The target is an RanBP2-type domain-containing protein from Gammaproteobacteria.

Target sequence: MKQIYTHENIVILHSVRNILAMNDIESFVKNEHTIPAGARHGINNIFHELWILNDQDYDKAAALIDTEIENPIVRDPWVCGDCNEENEGSFDVCWKCQSVPA

Starting minibinder: SALIREVRRQLETIRKMAEQGKSEEDIMRAVLTVQSTMIEAKREGRFTKREAREIARLIRRVAREELLKRLLSYAMKVVKVVLRNQ

The predicted pose of the binder on its target:
């Protein structure tokens, strides 16, 4: 098991876990039960941890988090030349007709 | 299909939460539920590219403001996996 990601918002961490699950990577959230009463004063940031179960998945998981979450290719929104549908900048093919940008 | 009907209902709930001024955290928990529904469908082998295209369309229709665009991008990331043929 290896730690792969941390975030102070537990809901975001579970969302990242779900993205890994879609890519057939098993992971679990650690420390989601460990919020001491003192930490609930808002003066301590508790970072929740996402851990990869199978060490063989670590490099794939790290690459996915890098490309999808932390450093996505940032593009302006674009309009598909074939079907005129607006696409987010993160789409590298049209979501509607799957045509590639010119 | 049962997946599209369930996701449509979940997205309508998210739209209403945004209209009612619910907190970002409450809305994101609802987004997490949308992700979980799609992941379960994929695990059952019942999440097709056709359904992914329809769900993407539904998400875009609901994501009319910057808050929802940002939060629903997490659901869209799940949809994109199916569309990228993974």
């Amino acid at each position: 098991m290896k730690q792969i990601y941390t975030h102070e918002n537990i809901v975001i961490l579970h969302s990242v876990r779900n993205i890994l699950a879609m890519n057939d990577i098993e992971s679990f959230v650690k420390n989601e039960h460990t919020i001491p009463a003192g930490a609930r004063h808002g003066i301590n940031n508790i970072f929740h941890e996402l851990w990869i179960l199978n060490d063989q998945d670590y490099d794939k998981a790290a690459a996915l988090i890098d490309t999808e979450i932390e450093n996505p290719i940032v593009r302006d929104p674009w309009v598909c030349g074939d079907c005129n549908e607006e696409n987010e900048g993160s789409f590298d093919v049209c979501w509607k007709c799957q045509s590639v940008p010119a | 299909s049962a997946l599209i009907r369930e996701v449509r209902r979940q997205l309508e709930t998210i739209r209403k939460m945004a209209e009612q001024g619910k907190s970002e955290e409450d809305i994101m928990r609802a987004v997490l539920t949308v992700q979980s529904t799609m992941i379960e469908a994929k695990r059952e082998g019942r999440f097709t590219k056709r359904e992914a295209r329809e769900i993407a369309r539904l998400i875009r229709r609901v994501a009319r403001e910057e808050l929802l665009k940002r939060l629903l991008s997490y659901a869209m990331k799940v949809v994109k996996v199916v569309l990228r043929n993974q």

All structures and binding outcomes here come from prediction rather than measurement.

Trial 1 makes R57L and M76L in the starting binder, the first template. R57 in helix 3 rests on target W95, and M76 in helix 4 on target F91. For binding to the target, the pair is predicted to be neutral, and the template is unchanged. L57 still meets W95, while L76 has no stable partner and binder A56 leaves W95. These lost contacts seem dispensable at this stage.

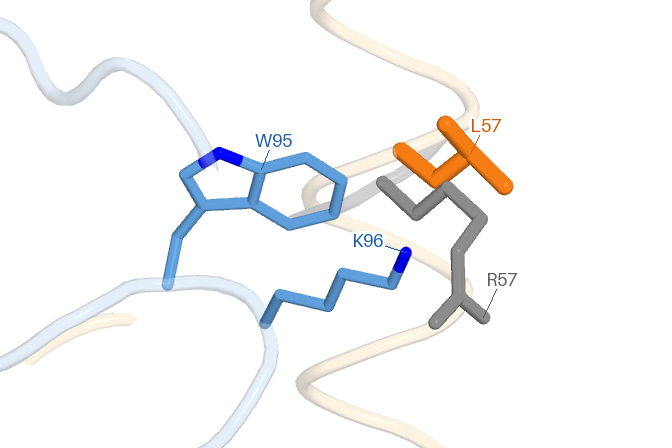
R57L beside target W95 and K96, with the old side chain gray, the new one orange and target residues blue. In every panel, a dashed line is a polar contact in that particular model; the discussion ignores those that don't recur across predictions.

Trial 2 combines E25M and R57Q. E25 in helix 2 grazes target V11, and R57 lies against target W95. Computationally, this binder performs comparably to the template, which stays. M25 only brushes target N9 and V11, Q57 hardly reaches W95, and binder K42 loses its salt bridge to target D24. Neither new side chain appears to find a substantial partner.

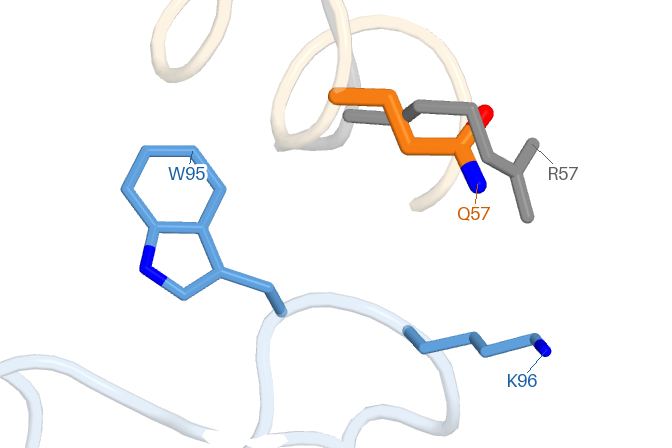
R57Q near target W95 and K96.

Trial 3 introduces R29S and E65S. R29 in helix 2 leans on target V11, while loop residue E65 has no lasting contact. If both are applied, predicted binding stays flat, so neither is kept. S29 retains only a light touch on V11, which suggests that a long side chain is not essential here, and S65 remains unengaged.

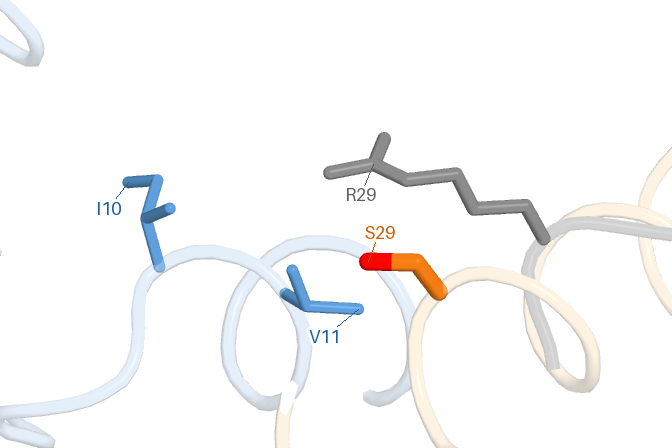
R29S with target I10 and V11.

Trial 4 tests Y74F and Q86K. Y74 in helix 4 sits against target I12 and S15, and the terminal Q86 has no steady partner. In the modelled complex, the variant is affinity-neutral and is set aside. F74 keeps both contacts and K86 gains none, so the tyrosine hydroxyl probably contributes little.

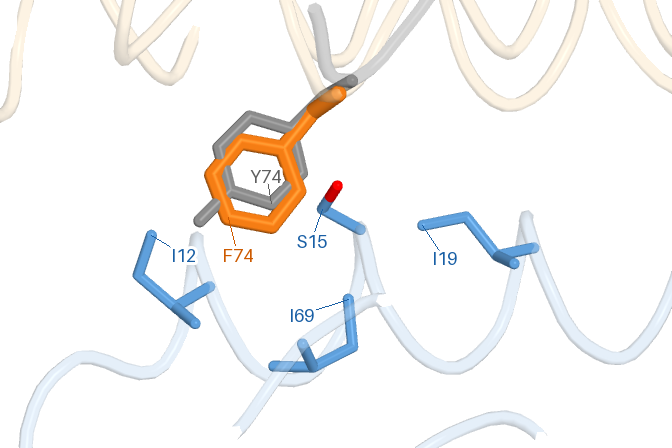
Y74F among target I12, S15, I19 and I69.

Trial 5 places R53L and R60Q in helix 3. R53 skims target W95, K96 and Q98, while R60 lies on target E86 and W95 and hydrogen-bonds to the E86 backbone. One would expect this variant to bind about as tightly as the template, which is retained. L53 settles on Q98, but Q60 only grazes target N87, E88 and F91. Gains and losses may cancel.

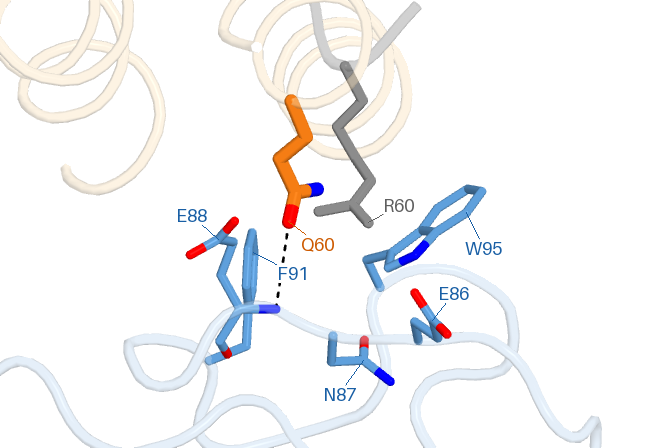
R60Q with target E86, N87, E88, F91 and W95.

Trial 6 makes E25N and I39V in helix 2. E25 lightly touches target V11, and I39 rests on target N18 and M22. For predicted binding, the pair is beneficial, and this design becomes the template. N25 hydrogen-bonds to target N9, and V39 keeps the isoleucine's partners. Binder S36 gains a hydrogen bond to N18, and binder F47 reaches M22. The neutral amide may suit N9, and the smaller valine may let the helix sit closer, but their effects cannot be separated.

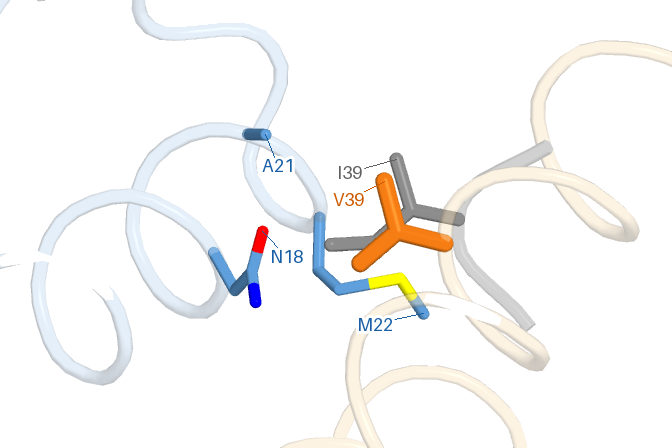
I39V beside target N18, A21 and M22.

Trial 7 pairs Q35N with R84Q. Q35 in helix 2 hydrogen-bonds to target S15 and N18, and R84 in helix 4 forms salt bridges with target E68 and D92. Computationally, the variant compares unfavorably with the template and is dropped. N35 merely touches N18, Q84 lies against target V93, and binder S36 loses its bond to N18. The shorter amide probably cannot reach its partners, and removing a positive charge near two acids may add to the cost.

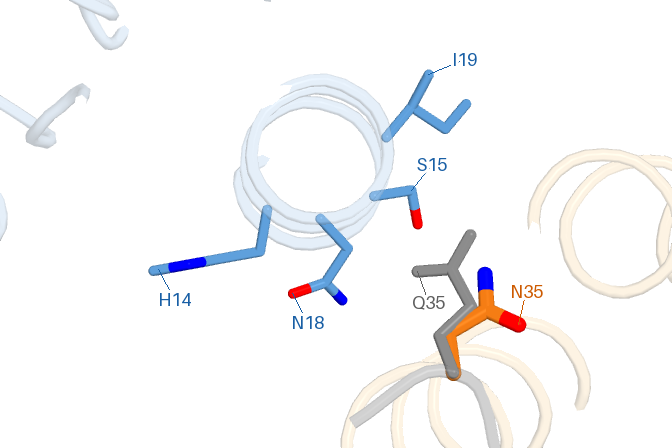
Q35N with target H14, S15, N18 and I19.

Trial 8 introduces R60F and V81F. In this template R60 pairs with target E85, bonds to the target E86 backbone and leans on target W95, while V81 in helix 4 touches target M22. With both substitutions applied, predicted binding goes up, and both are carried forward. F60 nestles against target F91, C94 and W95, and F81 spans target I19, M22, N23, L64 and E68. Binder R57 also gains a hydrogen bond to target Q98. Together, the rings plausibly bury enough nonpolar surface to outweigh the lost polar bonds.

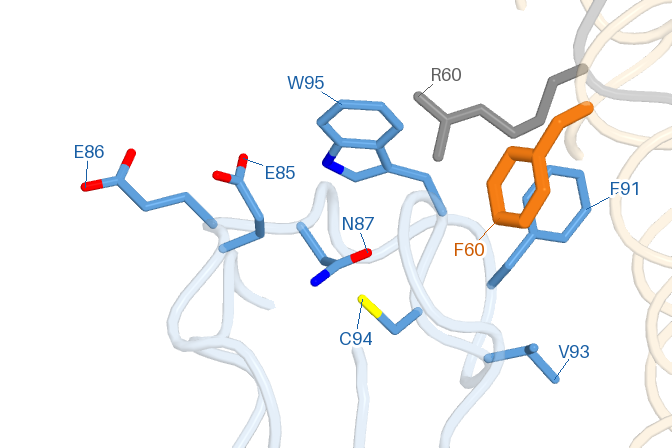
R60F among target E85, E86, N87, F91, V93, C94 and W95.

Trial 9 tests F60L and K77Q. F60 covers target F91, C94 and W95. K77 in helix 4 lies along target I19, forms salt bridges with target E68 and D92, and bonds to the E68 backbone. In the modelled complex, the variant is strongly affinity-reducing and is discarded. The binder shifts position, L60 touches target E88 and W95, and Q77 keeps only the backbone bond. Losing both the ring and the charge probably loosens two anchors at once.

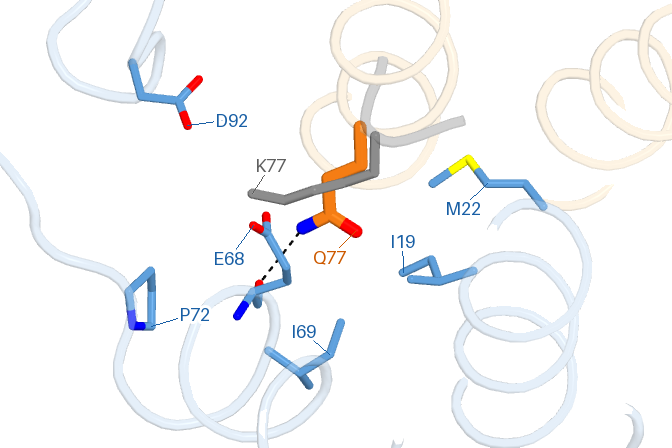
K77Q with target I19, M22, E68, I69, P72 and D92.

Trial 10 combines L32V and V78S. L32 in helix 2 contacts target V11, H14 and S15, and V78 in helix 4 contacts target M22. One would expect this variant to bind more tightly than the template, which it replaces. V32 keeps H14 and S15 and bonds through its backbone to target N18, while S78 only skims target I19 and M22. Binder V39, F47 and Y74 pick up target A21, M22 and I69 respectively, although Q35 loses its bond to N18. Less bulk at one or both sites may let neighboring residues settle in.

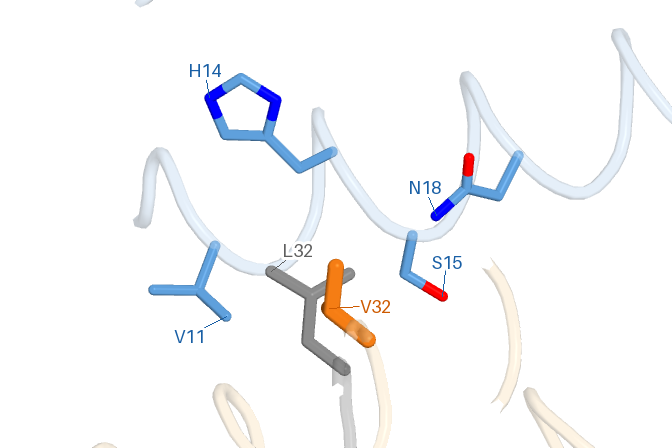
L32V beside target V11, H14, S15 and N18.

Trial 11 makes Q35I and F60M. Q35 hydrogen-bonds to the side chain and backbone of target S15, and F60 now covers target F91, V93, C94 and W95. For binding, the pair is predicted to be highly detrimental, so the template stands. I35 touches only target N18, M60 touches only W95, and binder R53 and R57 let go of target Q98. Isoleucine's side chain cannot hydrogen-bond and methionine lacks a broad flat face, so either could contribute.

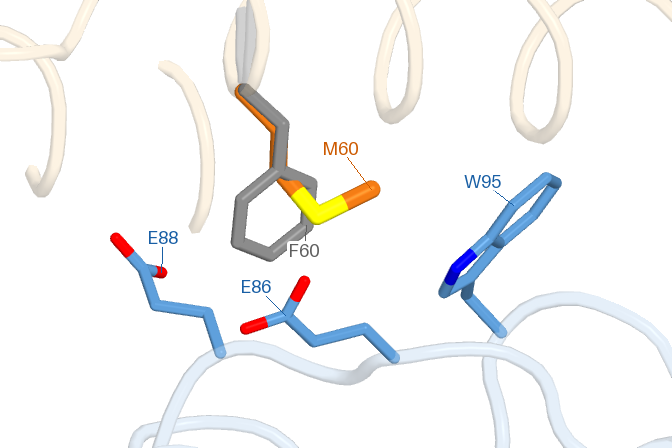
F60M near target E86, E88 and W95, with the old binder overlaid on the new pose.

Trial 12 pairs R53L with L83Q. R53 rests on target Q98, and L83 in helix 4 on target V93 and V100. Computationally, this binder compares very unfavorably with the template and is not kept. Its placement shifts, L53 just brushes target W95 and Q98, and Q83 has no stable contact. Binder R57 also leaves Q98. A polar amide seems poorly matched to two valines, though its effect is not isolated.

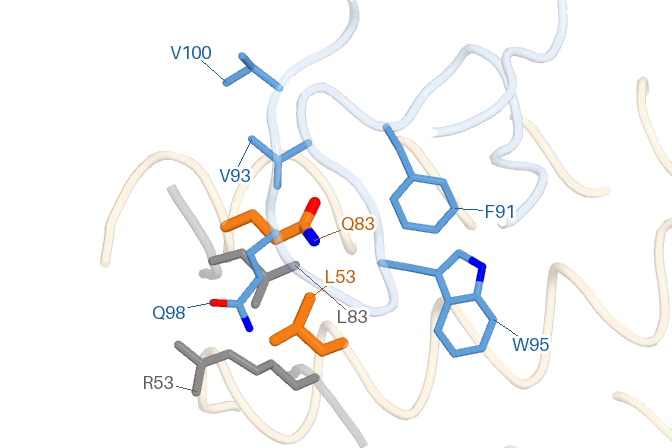
L83Q and R53L with target F91, V93, W95, Q98 and V100.

Trial 13 introduces M38R and L83A. M38 in helix 2 grazes target M22, and L83 lies against target V93 and V100. If these substitutions are applied, predicted binding falls sharply, and the template remains. R38 makes fuller contact with M22, but A83 holds neither valine, and binder R57 and I59 lose target Q98 and F91 respectively. Alanine is probably too short for this patch, although the arginine may share responsibility.

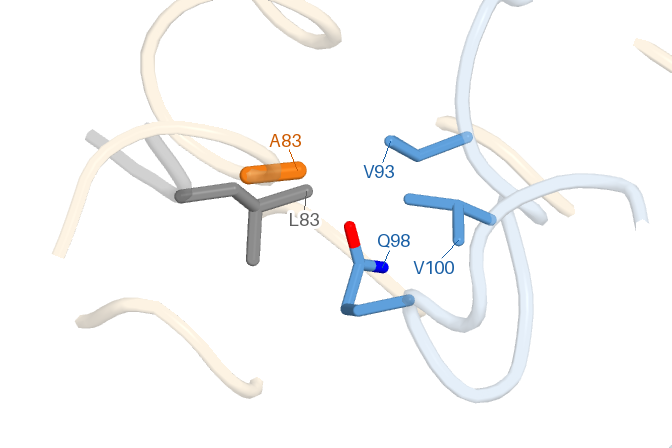
L83A near target V93, Q98 and V100.

Trial 14 tests R29V and V32N. R29 leans on target V11, while V32 meets target H14 and S15 and bonds through its backbone to target N18. In the modelled complex, the variant is affinity-reducing and is set aside. V29 preserves the V11 contact, whereas N32 only skims V11, H14, S15 and N18. This hints that position 32 suits a compact nonpolar residue, without excluding a cost from R29V.

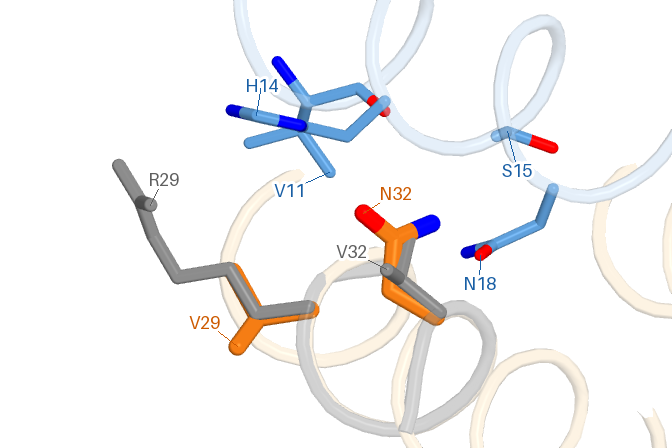
V32N and R29V beside target V11, H14, S15 and N18.

Trial 15 combines K77Q and R84S. K77 forms salt bridges with target E68 and D92, and R84 now hydrogen-bonds to the backbone of target P101. One would expect this variant to bind more weakly than the template, so it is dropped. Q77 still lies on target I19 and E68 but without the lysine's bonds, and S84 hardly reaches target V93. Removing two positive charges from a helix facing acidic residues is a likely cause.

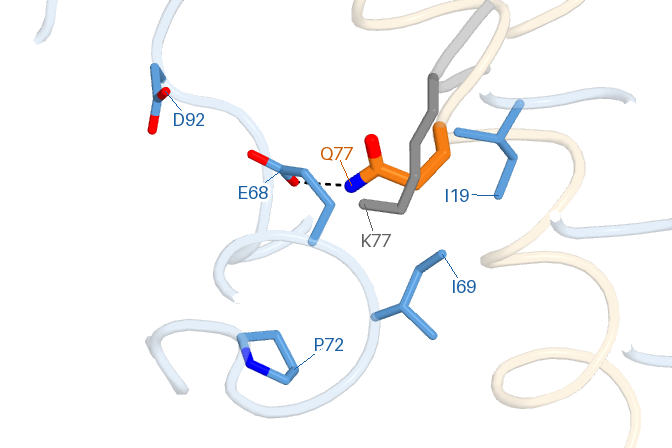
K77Q among target I19, E68, I69, P72 and D92.

Trial 16 makes F60K and R84Y. F60 sits on target F91, V93, C94 and W95, and R84 bonds to the target P101 backbone. For predicted binding, the pair is detrimental, and the template is kept. K60 forms a salt bridge with target E85 and bonds to the target E86 backbone, but retains only W95 of the ring's partners. Y84 bonds to the backbones of target D92 and V93. The new polar bonds apparently do not repay the lost contacts.

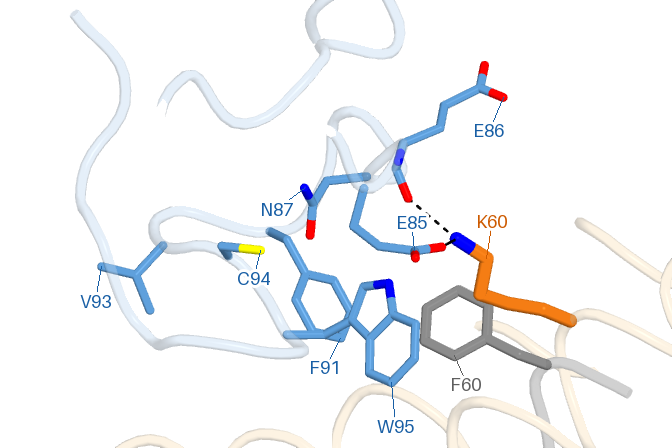
F60K with target E85, E86, N87, F91, V93, C94 and W95.

The best design overall comes from trial 10. It carries E25N, L32V, I39V, R60F, V78S and V81F, and is predicted to bind far better than the starting binder, with a confidently modelled interface.

Final sequence: SALIREVRRQLETIRKMAEQGKSENDIMRAVVTVQSTMVEAKREGRFTKREAREIARLIFRVAREELLKRLLSYAMKSVKFVLRNQ

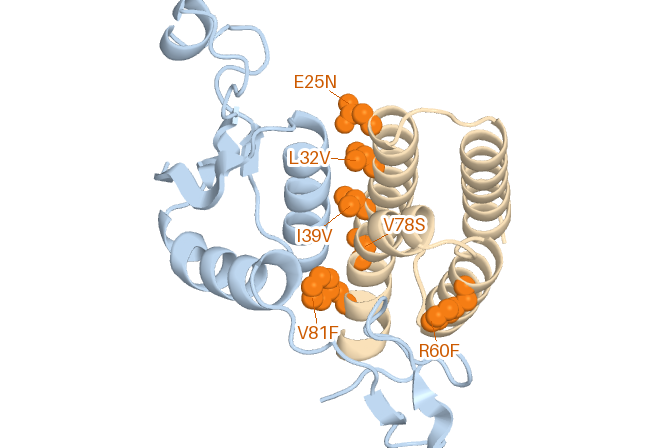
The whole final complex, with the target pale blue, the binder pale orange and side chains that differ from the start as orange spheres.

Against this target, the predictions favor a closely fitting helix 2, with compact valines at binder positions 32 and 39 facing the target helix from H14 to M22. Polar side chains accompany them, as binder N25, Q35 and S36 hydrogen-bond to target N9, S15 and N18 respectively. On the other helices, they favor an aromatic ring at 60 for target F91, V93, C94 and W95, another at 81 for target I19 and L64, and leucine at 83 for target V93 and V100. Binder K77 and K80 supply positive charge for target E68 and D92, and a small serine is accommodated at 78.

The predictions disfavor designs that replace the ring at 60, neutralize 77, shorten or remove the amide at 35, make 32 polar, or make 83 small or polar. Every variant replacing R84 also fares worse. Because all substitutions come in pairs, these preferences for individual positions remain inferences.